User: Which surface of the target does this antibody cover before any replacement is made? The target is a Peptidase A2 domain-containing protein from a Dehalococcoidia bacterium, and the binder is an antibody Fv.
Target sequence: MIRGYFLPTNQEAPPPYVIGLIDIPEVGVVGMEVRFLIDTGSDRTLIGDIDSDRMARYYSVNAGNLDEGVPSQGIGGIVSTREAQATLQLEDFSTSLKIDILQPIPGQQPTVPSLLGRDVLSHFALFMEDRTSRVLLLEPAEADNLQVA
Starting heavy and light chains: VH: EVQLVESGGALVQPGRSLRLSCAASGFTFSNYGMHWVRQAPGKGLEWVSGIRNKSGLAGYADSVKGRFTISRDNAKNSLYLQVNSLRAEDTALYYCVKNNLGGSGGRSGVLLFAYWGQGTLVTVSS VL: DIVMTQFPLSLPVTPGEPASISCRSSQSDYDGDLLAFIDWYLQKPGQSPQLLIYLLFMRASGVPDRFSGSGSGTDFTLKISRVEAEDVGVYYCMQRFYGYTFGQGTRLEIK

Co-folded model of the target and the binder:
């Protein structure tokens, strides 16, 4: 069972998040904490430009040297992405995947969060209950045995 | 079970150098990033330097850039801080700090500065 | 670089009463993301620092539920709903989104 959360802010309908640990060996990123927005509408997991800017500034990584990824539709019109082989860890769960990395636009504030897509979410039953602030990623066996109190 | 034992702190004159060491045990040292955090007597905490477990990439606070060098020896389970051109304002207790996770052998990244040593005291005085 | 400013610097509290410690960042380049990477530490007298709150509001293992964290914009708060004698020490906020920066500390004392 992986526990996510709704961010406790004054937002009307705060979106669901989960914290993951990302390794990107090609560029020496090991153990970067990322707050992933759970996005059932995305096929692929994405490092948003907020986190890619953090990678560039604090992890001494230039993602521009990575393989060019598939451009993302519906994100700000102008999109530059790179892709890399990564390992994602969510509590006890770990998977290897190709992750998309959105490039920040020089001189503009990054605004795009990192997204946990269906490439990862498909390993789980997603349980979300706003009224009790519960966000759970359940393995199939856990979902079969879930007792809702 | 995690143990971090700092050594090498001393009373020294300004302009001198020291080498601080941290002996680590109870975990797979090469899987974790490591940090030095210092605390001047009666003052608050200041992050000094950090080093990544695999790449060896290092970061430094502006107050110590060019004077301090962090290094690690994964074969000896040891973290080092070379402190050069010491000034009175470098007087502090220097803590060795284990990062929460680095590499595939760790757990989630929810606890970053979870384990601290007892510190080694550096005093810079005429 | 980000500066974390804490207030008050000294906080005398009667046991059983609530306490509130404030921390303010000098920069918020990304609304909401800095909020996720705020931690709180307690240094009890003669001890090394210990983690209390991470990721703005998450309690570390073994930390009593009388401790809570919150924040909005550049302003972050640690609350203790009912202070106990064992809570004496210096409280530090820390941000870890852009490097690592501690606040200057708030000394909580029993009065």
């Amino acid at each position: 069972m992986i526990r996510g959360y709704f961010l406790p802010t004054n937002q009307e309908a705060p979106p669901p998040y989960v914290i993951g640990l990302i390794d990107i060996p090609e560029v020496g990123v090991v153990g970067m904490e990322v707050r992933f927005l759970i996005d059932t509408g995305s096929d692929r997991t994405l490092i948003g430009d907020i986190d890619s800017d953090r990678m560039a500034r604090y992890y001494s990584v230039n993602a521009g040297n990575l393989d060019e990824g598939v451009p993302s539709q519906g994100i700000g019109g102008i999109v530059s992405t790179r892709e890399a082989q990564a390992t994602l860890q969510l509590e006890d769960f770990s998977t290897s995947l190709k992750i998309d990395i959105l490039q920040p636009i020089p001189g503009q504030q990054p605004t795009v969060p990192s997204l946990l897509g269906r490439d990862v979410l498909s390993h789980f039953a997603l349980f979300m209950e706003d009224r009790t602030s519960r966000v759970l990623l359940l393995e199939p066996a856990e979902a079969d045995n879930l007792q809702v109190a | 079970e995690v143990q971090l034992v700092e050594s090498g702190g001393a009373l020294v004159q300004p302009g001198r150098s020291l080498r601080l060491s941290c002996a680590a045990s109870g975990f797979t040292f090469s899987n974790y990033g490591m940090h030095w955090v210092r605390q001047a007597p009666g003052k608050g905490l200041e992050w000094v330097s950090g080093i990544r477990n695999k790449s060896g990439l290092a970061g430094y606070a502006d107050s110590v850039k060019g004077r301090f060098t962090i290094s690690r020896d994964n074969a000896k389970n040891s973290l080092y801080l070379q402190v050069n051109s010491l000034r009175a304002e470098d007087t502090a207790l220097y803590y060795c700090v284990k990062n929460n996770l680095g590499g595939s052998g760790g757990r989630s990244g929810v606890l970053l500065f979870a384990y601290w040593g007892q510190g080694t005291l550096v005093t810079v005085s005429s | 670089d980000i500066v974390m400013t804490q207030f008050p610097l000294s906080l005398p509290v009667t046991p059983g009463e609530p306490a509130s410690i404030s921390c303010r960042s000098s920069q918020s380049d990304y609304d909401g993301d800095l909020l996720a990477f705020i931690d709180w530490y307690l240094q009890k007298p003669g001890q090394s620092p210990q983690l209390l709150i991470y990721l703005l509001f998450m309690r570390a293992s073994g930390v009593p539920d009388r401790f809570s964290g919150s924040g909005s914009g550049t302003d972050f708060t640690l609350k203790i709903s009912r202070v106990e004698a064992e809570d004496v020490g210096v409280y530090y906020c820390m941000q870890r989104f852009y490097g690592y920066t501690f606040g200057q500390g708030t000394r909580l004392e029993i009065k």

Reply: It covers a mixed surface: the N-terminal stretch around Tyr5 and Pro8, strands carrying Ile19, Leu21 and Glu33, and helical residues such as Ile50, Arg54 and Tyr58. Greasy patches lie beside charged ones. In the starting model, light Leu55 packs on the target's Ile19, light Phe37 on its Glu33, and heavy Leu101 on its Leu21. Light Arg96 forms a salt bridge with the target's Glu33, and heavy Arg107 forms one with its Asp92. Residues are numbered sequentially along each chain, not by an antibody scheme. The structures, and the verdicts on whether a replacement helps or hurts, are all computed; nothing here is measured, and whether any candidate really binds is unknown.

User: Take light phenylalanine 57 to leucine, in CDR-L2. What happens?

Reply: Predicted binding is about level, so the starting design remains the running best. Phe57 packs on the target's Tyr5 and Pro8; Leu57 keeps only Pro8, and the modelled pose shifts. Leucine is smaller but still greasy, which may be why the lost aromatic contact costs little.

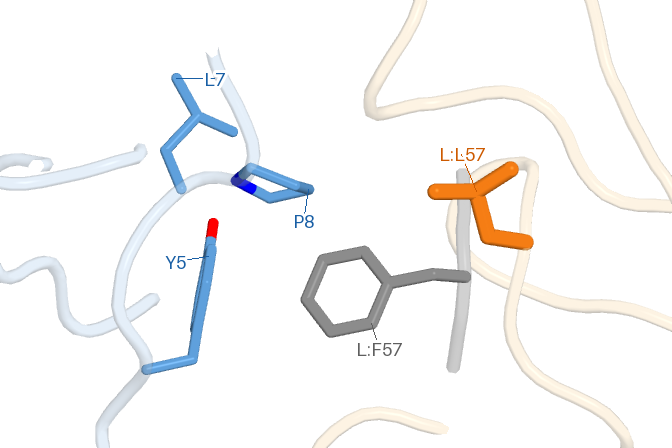
Light Phe57 to Leu, with the old side chain in gray, the new one in orange and the target's Tyr5, Leu7 and Pro8 in blue. The close-ups each come from a single predicted structure, whose polar contacts are dashed; the text goes by what most predictions agree on, which may be fewer bonds.

User: Next, light tyrosine 100 to arginine, in CDR-L3 of the starting design?

Reply: Predicted binding is stronger, and this candidate becomes the running best. Tyr100 has no lasting contact with the target, while Arg100 comes just within reach of the target's Glu33. A positive charge near that acid is a plausible benefit. The pose also shifts: heavy Leu111 now packs on the target's Leu21 and Glu33, and its backbone hydrogen-bonds to Glu33. The gain may therefore owe as much to the new pose as to the arginine itself.

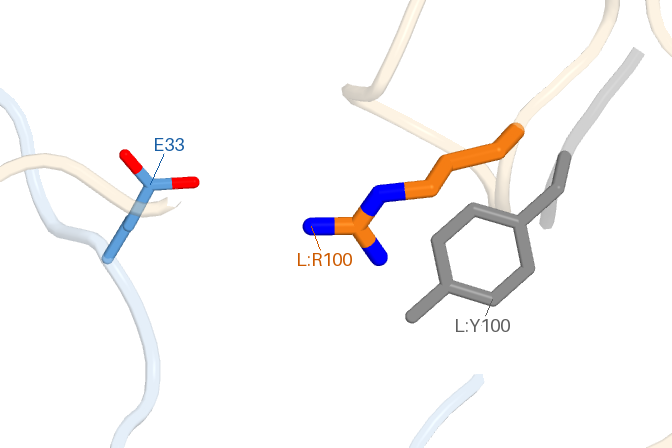
Light Tyr100 to Arg, shown with the target's Glu33.

User: With Arg100 kept, what about a pair in CDR-H3: heavy arginine 107 to leucine and heavy serine 108 to glycine?

Reply: The prediction is stronger binding again, and both replacements are carried forward. In the shifted pose Arg107 had already lost its partner, Asp92, and Ser108 only grazed the target's Arg3 and Glu91. Now Leu107 packs on Arg3, and the backbones of Leu107 and Gly108 both hydrogen-bond to Glu91. Nearby, heavy Leu101 packs on the target's Gln89, the backbone of heavy Gly103 reaches Glu91, and the side chain of heavy Ser104 hydrogen-bonds to the backbone of Met1. A small, flexible glycine probably helps the loop lie close to the target, but the pair was tried together, so neither residue can claim the gain.

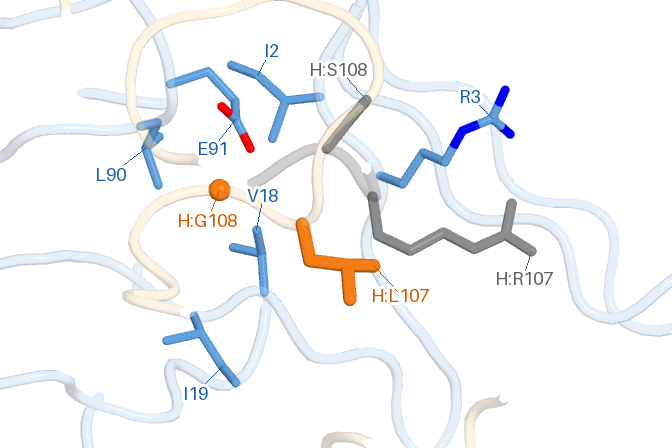
Heavy Arg107 to Leu and Ser108 to Gly, with the old binder laid onto the new pose and the target's Ile2, Arg3, Val18, Ile19, Leu90 and Glu91 drawn.

User: Light glycine 99 sits in CDR-L3 beside the target's Tyr58. What does phenylalanine do there?

Reply: It makes predicted binding weaker, so the running best keeps Gly99. The glycine only skims Tyr58, yet Phe99 finds no steady contact of its own. Its neighbour, light Tyr98, gives up packing on the target's Arg54 for Tyr59 and a hydrogen bond to the backbone of Tyr58, while light Ile2 gains packing on Tyr58. Across the interface, heavy Ser104 and Gly105 lose their hydrogen bonds with Met1. The likely problem is bulk that disturbs its surroundings without earning a contact.

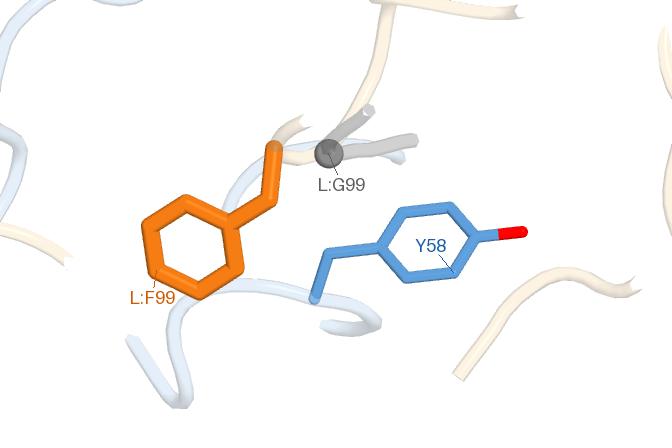
Light Gly99 to Phe, beside the target's Tyr58.

User: Now four heavy-chain replacements together: leucine 57 to isoleucine in CDR-H2, and leucine 101 to isoleucine, serine 104 to proline and glycine 109 to proline in CDR-H3?

Reply: Weaker predicted binding, and none of the four is kept. Leu57 packs on the target's Asp23, Pro25 and Val30, but Ile57 holds only Val30. Leu101 packs on Leu21, Gln89 and Glu91, whereas Ile101 merely grazes Gln89. Pro104 loses the hydrogen bond to Met1, and Pro109 exchanges a backbone hydrogen bond with Ile19 for packing on it. The backbone bonds from Gly103 and Leu107 to Glu91, and between Gly105 and Met1, go too. Proline stiffens a loop and lacks a backbone hydrogen to donate, so the prolines are reasonable suspects, though the set cannot single them out.

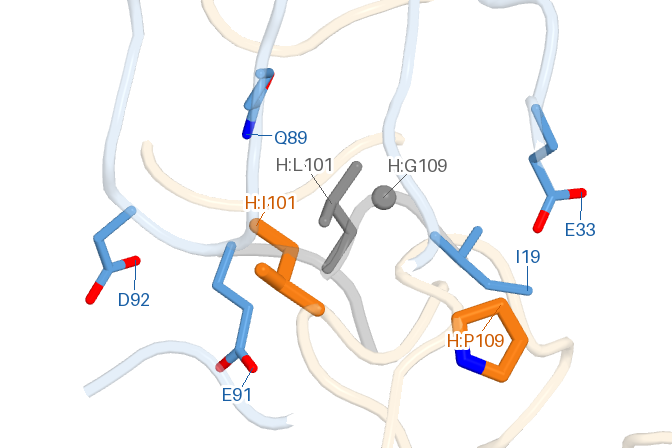
Heavy Leu101 to Ile and Gly109 to Pro, with the old binder laid onto the new pose and the target's Ile19, Glu33, Gln89, Glu91 and Asp92 drawn.

User: What if heavy leucine 111, in CDR-H3, becomes isoleucine on its own?

Reply: No real change in predicted binding, so Leu111 stays in the running best. Ile111 still packs on the target's Leu21 and keeps its backbone hydrogen bond to Glu33, losing only the packing on Glu33. The two side chains are similar in size and greasiness, which fits the even result.

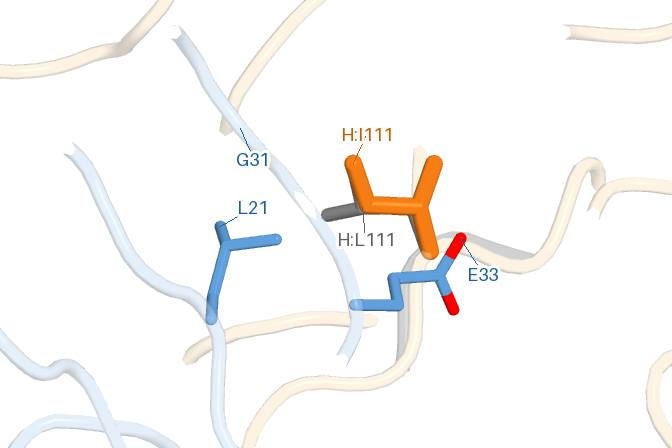
Heavy Leu111 to Ile, with the target's Leu21, Gly31 and Glu33.

User: And two in CDR-L1: light aspartate 31 to glycine with light aspartate 33 to glutamate?

Reply: Predicted binding holds roughly steady, and the running best is unchanged. Light Asp31 has no steady contact; Gly31 just brushes the target's Arg35 and Ile50. Light Asp33 forms a salt bridge with Arg35, but Glu33 in its place packs on Ile50 and sits near the target's Asp51, a like charge. The contacts do not explain why that exchange costs so little.

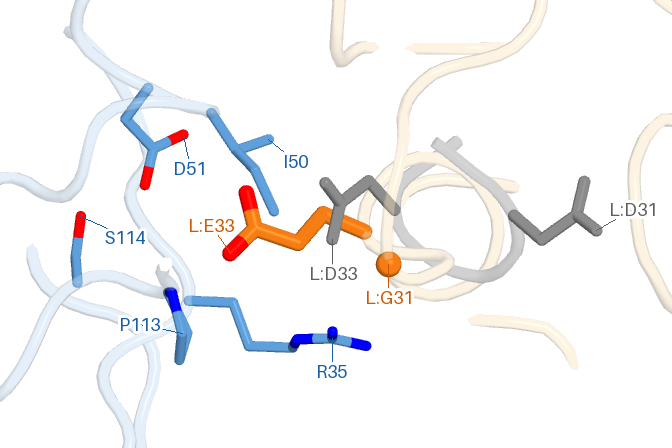
Light Asp31 to Gly and Asp33 to Glu, near the target's Arg35, Ile50, Asp51, Pro113 and Ser114.

User: Consider heavy leucine 111 to phenylalanine with three light-chain replacements: aspartate 33 to leucine, phenylalanine 57 to isoleucine and arginine 96 to serine.

Reply: Predicted binding is far weaker, and the whole set is dropped. Heavy Phe111 still packs on the target's Leu21 and Glu33 but loses its backbone hydrogen bond to Glu33. Light Leu33 packs on Tyr17 and Ile50 instead of pairing with Arg35. Light Ile57 gains packing on Pro8, where Phe57 had no steady contact in the running best. Light Arg96 gives up both packing and a salt bridge with the target's Glu33, and Ser96 only skims Arg35. Leaving that acid without its partner is a likely cost, but the four changes came together and the pose moved.

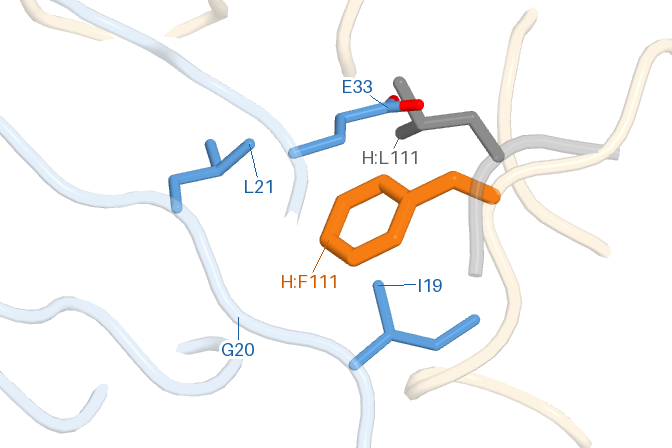
Heavy Leu111 to Phe, with the old binder laid onto the new pose and the target's Ile19, Gly20, Leu21 and Glu33 drawn.

User: Another set of four: heavy serine 55 to valine, heavy glycine 108 to tyrosine, light tyrosine 30 to asparagine and light phenylalanine 37 to asparagine?

Reply: Far weaker in the prediction, so the running best stands. The model does not settle on a reliable placement, so the new contacts cannot be read. What was at stake is clearer: Gly108's backbone bonds with the target's Glu91, light Tyr30's packing on Ile50, Gln109 and Pro110 and its hydrogen bond to Asp53, and light Phe37's packing on Ile19 and Glu33. Heavy Ser55 only grazed Asp23. Bulk at the glycine and polar side chains in place of aromatic ones may both hurt, but no single culprit can be named.

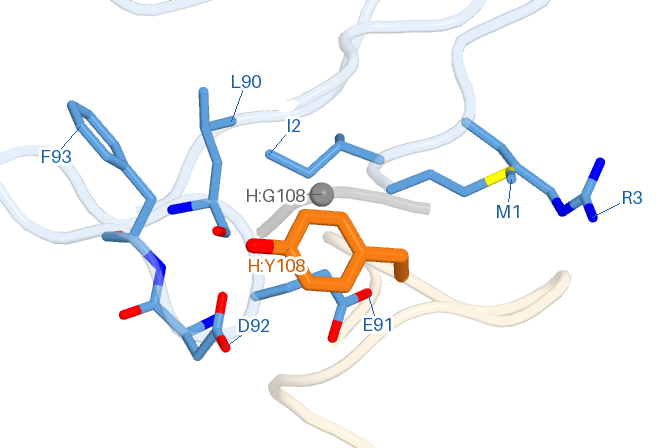
Heavy Gly108 to Tyr, laid onto the earlier design's pose, with the target's Met1, Ile2, Arg3, Leu90, Glu91, Asp92 and Phe93.

User: Light arginine 96 in CDR-L3 faces the target's Glu33. Would lysine do?

Reply: It comes out about equal in predicted binding, so Arg96 is retained. Lys96 preserves both the packing and the salt bridge with Glu33; only the heavy Gly103 backbone bond to Glu91 disappears. Keeping the positive charge is probably what matters most here.

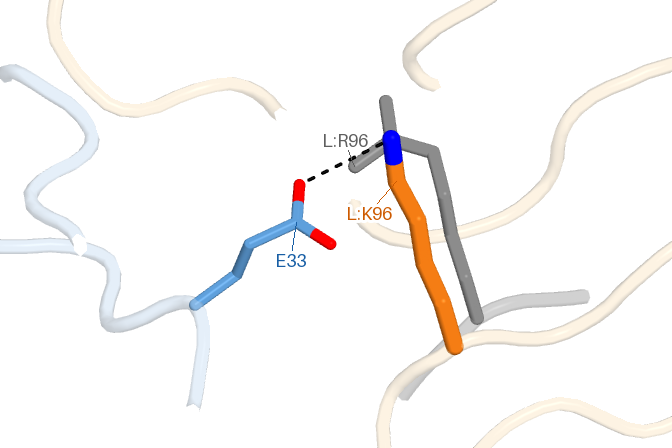
Light Arg96 to Lys, facing the target's Glu33.

User: Light leucine 55, in CDR-L2, rests on the target's Ile19. What about glutamate?

Reply: Much weaker predicted binding, and here one replacement is solely responsible. Leu55 stays. Its packing on Ile19 shrinks to a glancing touch on Ile19 and Tyr5. Heavy Leu101 also loses Gln89, heavy Gly103 loses Glu91, and heavy Ser104 loses Met1. A charged side chain is a poor match for greasy Ile19, which probably accounts for much of the damage.

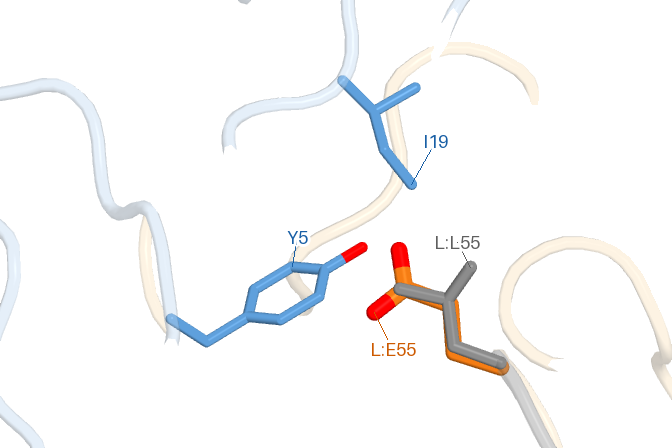
Light Leu55 to Glu, with the target's Tyr5 and Ile19.

User: What of heavy glycine 102 to valine and glycine 103 to leucine in CDR-H3, with light aspartate 29 to glutamate and phenylalanine 57 to leucine?

Reply: Weaker again by prediction, so all four are set aside. The backbones of Gly102 and Gly103 hydrogen-bond to the target's Glu91; Val102 makes no steady contact and Leu103 only grazes Arg3. Bonds from heavy Ser104 and Gly105 to Met1 vanish, as does heavy Leu101's packing on Gln89. Light Glu29 gains a salt bridge with Arg35, and heavy Leu107 packs on Tyr5, while light residue 57 lacks a steady contact either way. Side chains added to the glycine loop may prevent its close approach, though the set does not isolate them.

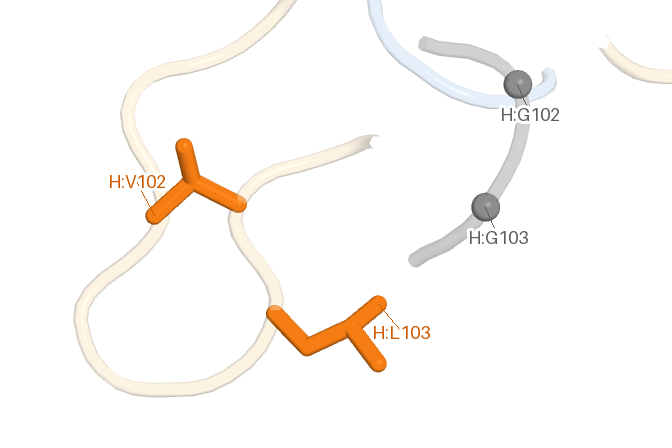
Heavy Gly102 to Val and Gly103 to Leu, with the old binder laid onto the new pose and no target residue close enough to be drawn.

User: Light tyrosine 98, in CDR-L3, touches the helical patch. Does aspartate suit it?

Reply: Not according to the prediction, which is weaker binding; the running best keeps Tyr98. Tyrosine packs on the target's Arg54 and Tyr58 and hydrogen-bonds to Arg57. Asp98 retains only Tyr58, while light Asp33 gains packing on Arg35 and heavy Ser104 loses Met1. The small acid likely cannot replace the broad aromatic surface, and no salt bridge with the nearby arginines appears to compensate.

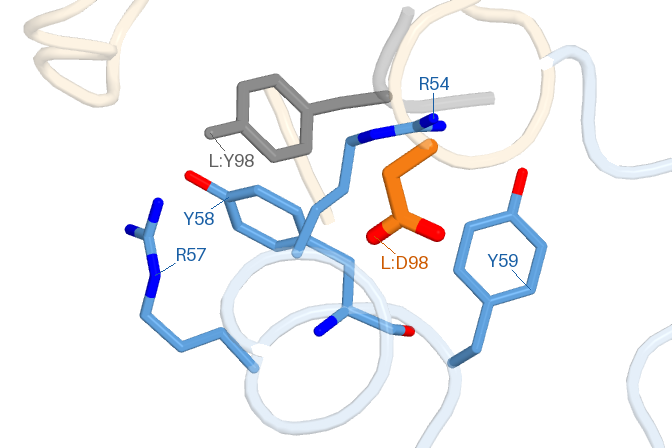
Light Tyr98 to Asp, with the target's Arg54, Arg57, Tyr58 and Tyr59.

User: Then heavy leucine 101 and leucine 111, both to isoleucine, with light tyrosine 30 to proline and light phenylalanine 97 to tyrosine?

Reply: Predicted binding is stronger, and all four enter the running best. Heavy Ile101 keeps the target's Leu21 and Gln89 but loses Glu91; heavy Ile111 keeps every contact Leu111 had. Light Pro30 holds Ile50 but gives up Gln109, Pro110 and the hydrogen bond to Asp53. Light Tyr97 preserves both the packing on Arg54 and the backbone hydrogen bond to it. The contacts do not explain the gain, nor show which replacement supplies it.

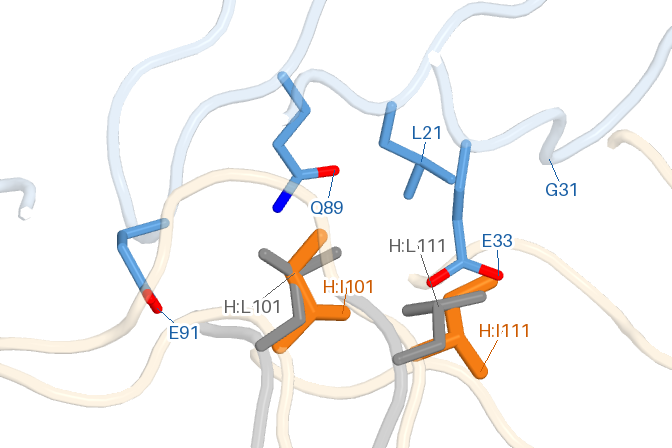
Heavy Leu101 to Ile and Leu111 to Ile, with the target's Leu21, Gly31, Glu33, Gln89 and Glu91.

User: Which candidate is best overall, and what does this target want from a binder?

Reply: That last candidate is the overall best, with predicted binding far stronger than the starting design's.
Final heavy and light chains: VH: EVQLVESGGALVQPGRSLRLSCAASGFTFSNYGMHWVRQAPGKGLEWVSGIRNKSGLAGYADSVKGRFTISRDNAKNSLYLQVNSLRAEDTALYYCVKNNIGGSGGLGGVILFAYWGQGTLVTVSS VL: DIVMTQFPLSLPVTPGEPASISCRSSQSDPDGDLLAFIDWYLQKPGQSPQLLIYLLFMRASGVPDRFSGSGSGTDFTLKISRVEAEDVGVYYCMQRYYGRTFGQGTRLEIK

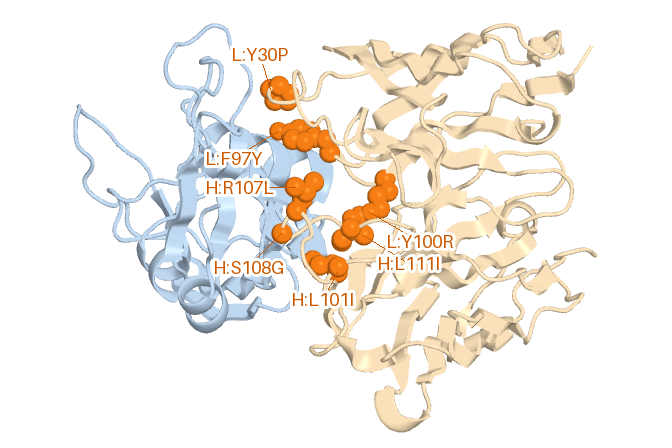
The whole final complex, with the target in pale blue, the binder in pale orange and the side chains that differ from the start as orange spheres.

Reply: The predictions favor matching each patch in kind. For the target's acidic Glu33, keep a positive charge at light 96, where arginine and lysine serve equally; light Arg100 also forms a salt bridge with it in the final model. Heavy Arg52 pairs there with Asp23. For Ile19, keep light Leu55 greasy and avoid a charge, the clearest single-residue warning here. Over Leu21, heavy 111 accepts leucine or isoleucine; heavy Ile101 fits the final combination but also appears in a weaker one, so its own effect is open.

Along Glu91, the favored CDR-H3 is rich in glycine and bonds through its backbone. Adding bulk at heavy 102, 103 or 108, or proline at 104 or 109, appears only in weaker sets, so caution is sensible but the blame is shared. On the helical patch, keep light Tyr98 aromatic and light Gly99 small. Light 57 is more forgiving, since leucine alone changes little. These are lessons about predicted binding, and only an experiment could show whether they hold.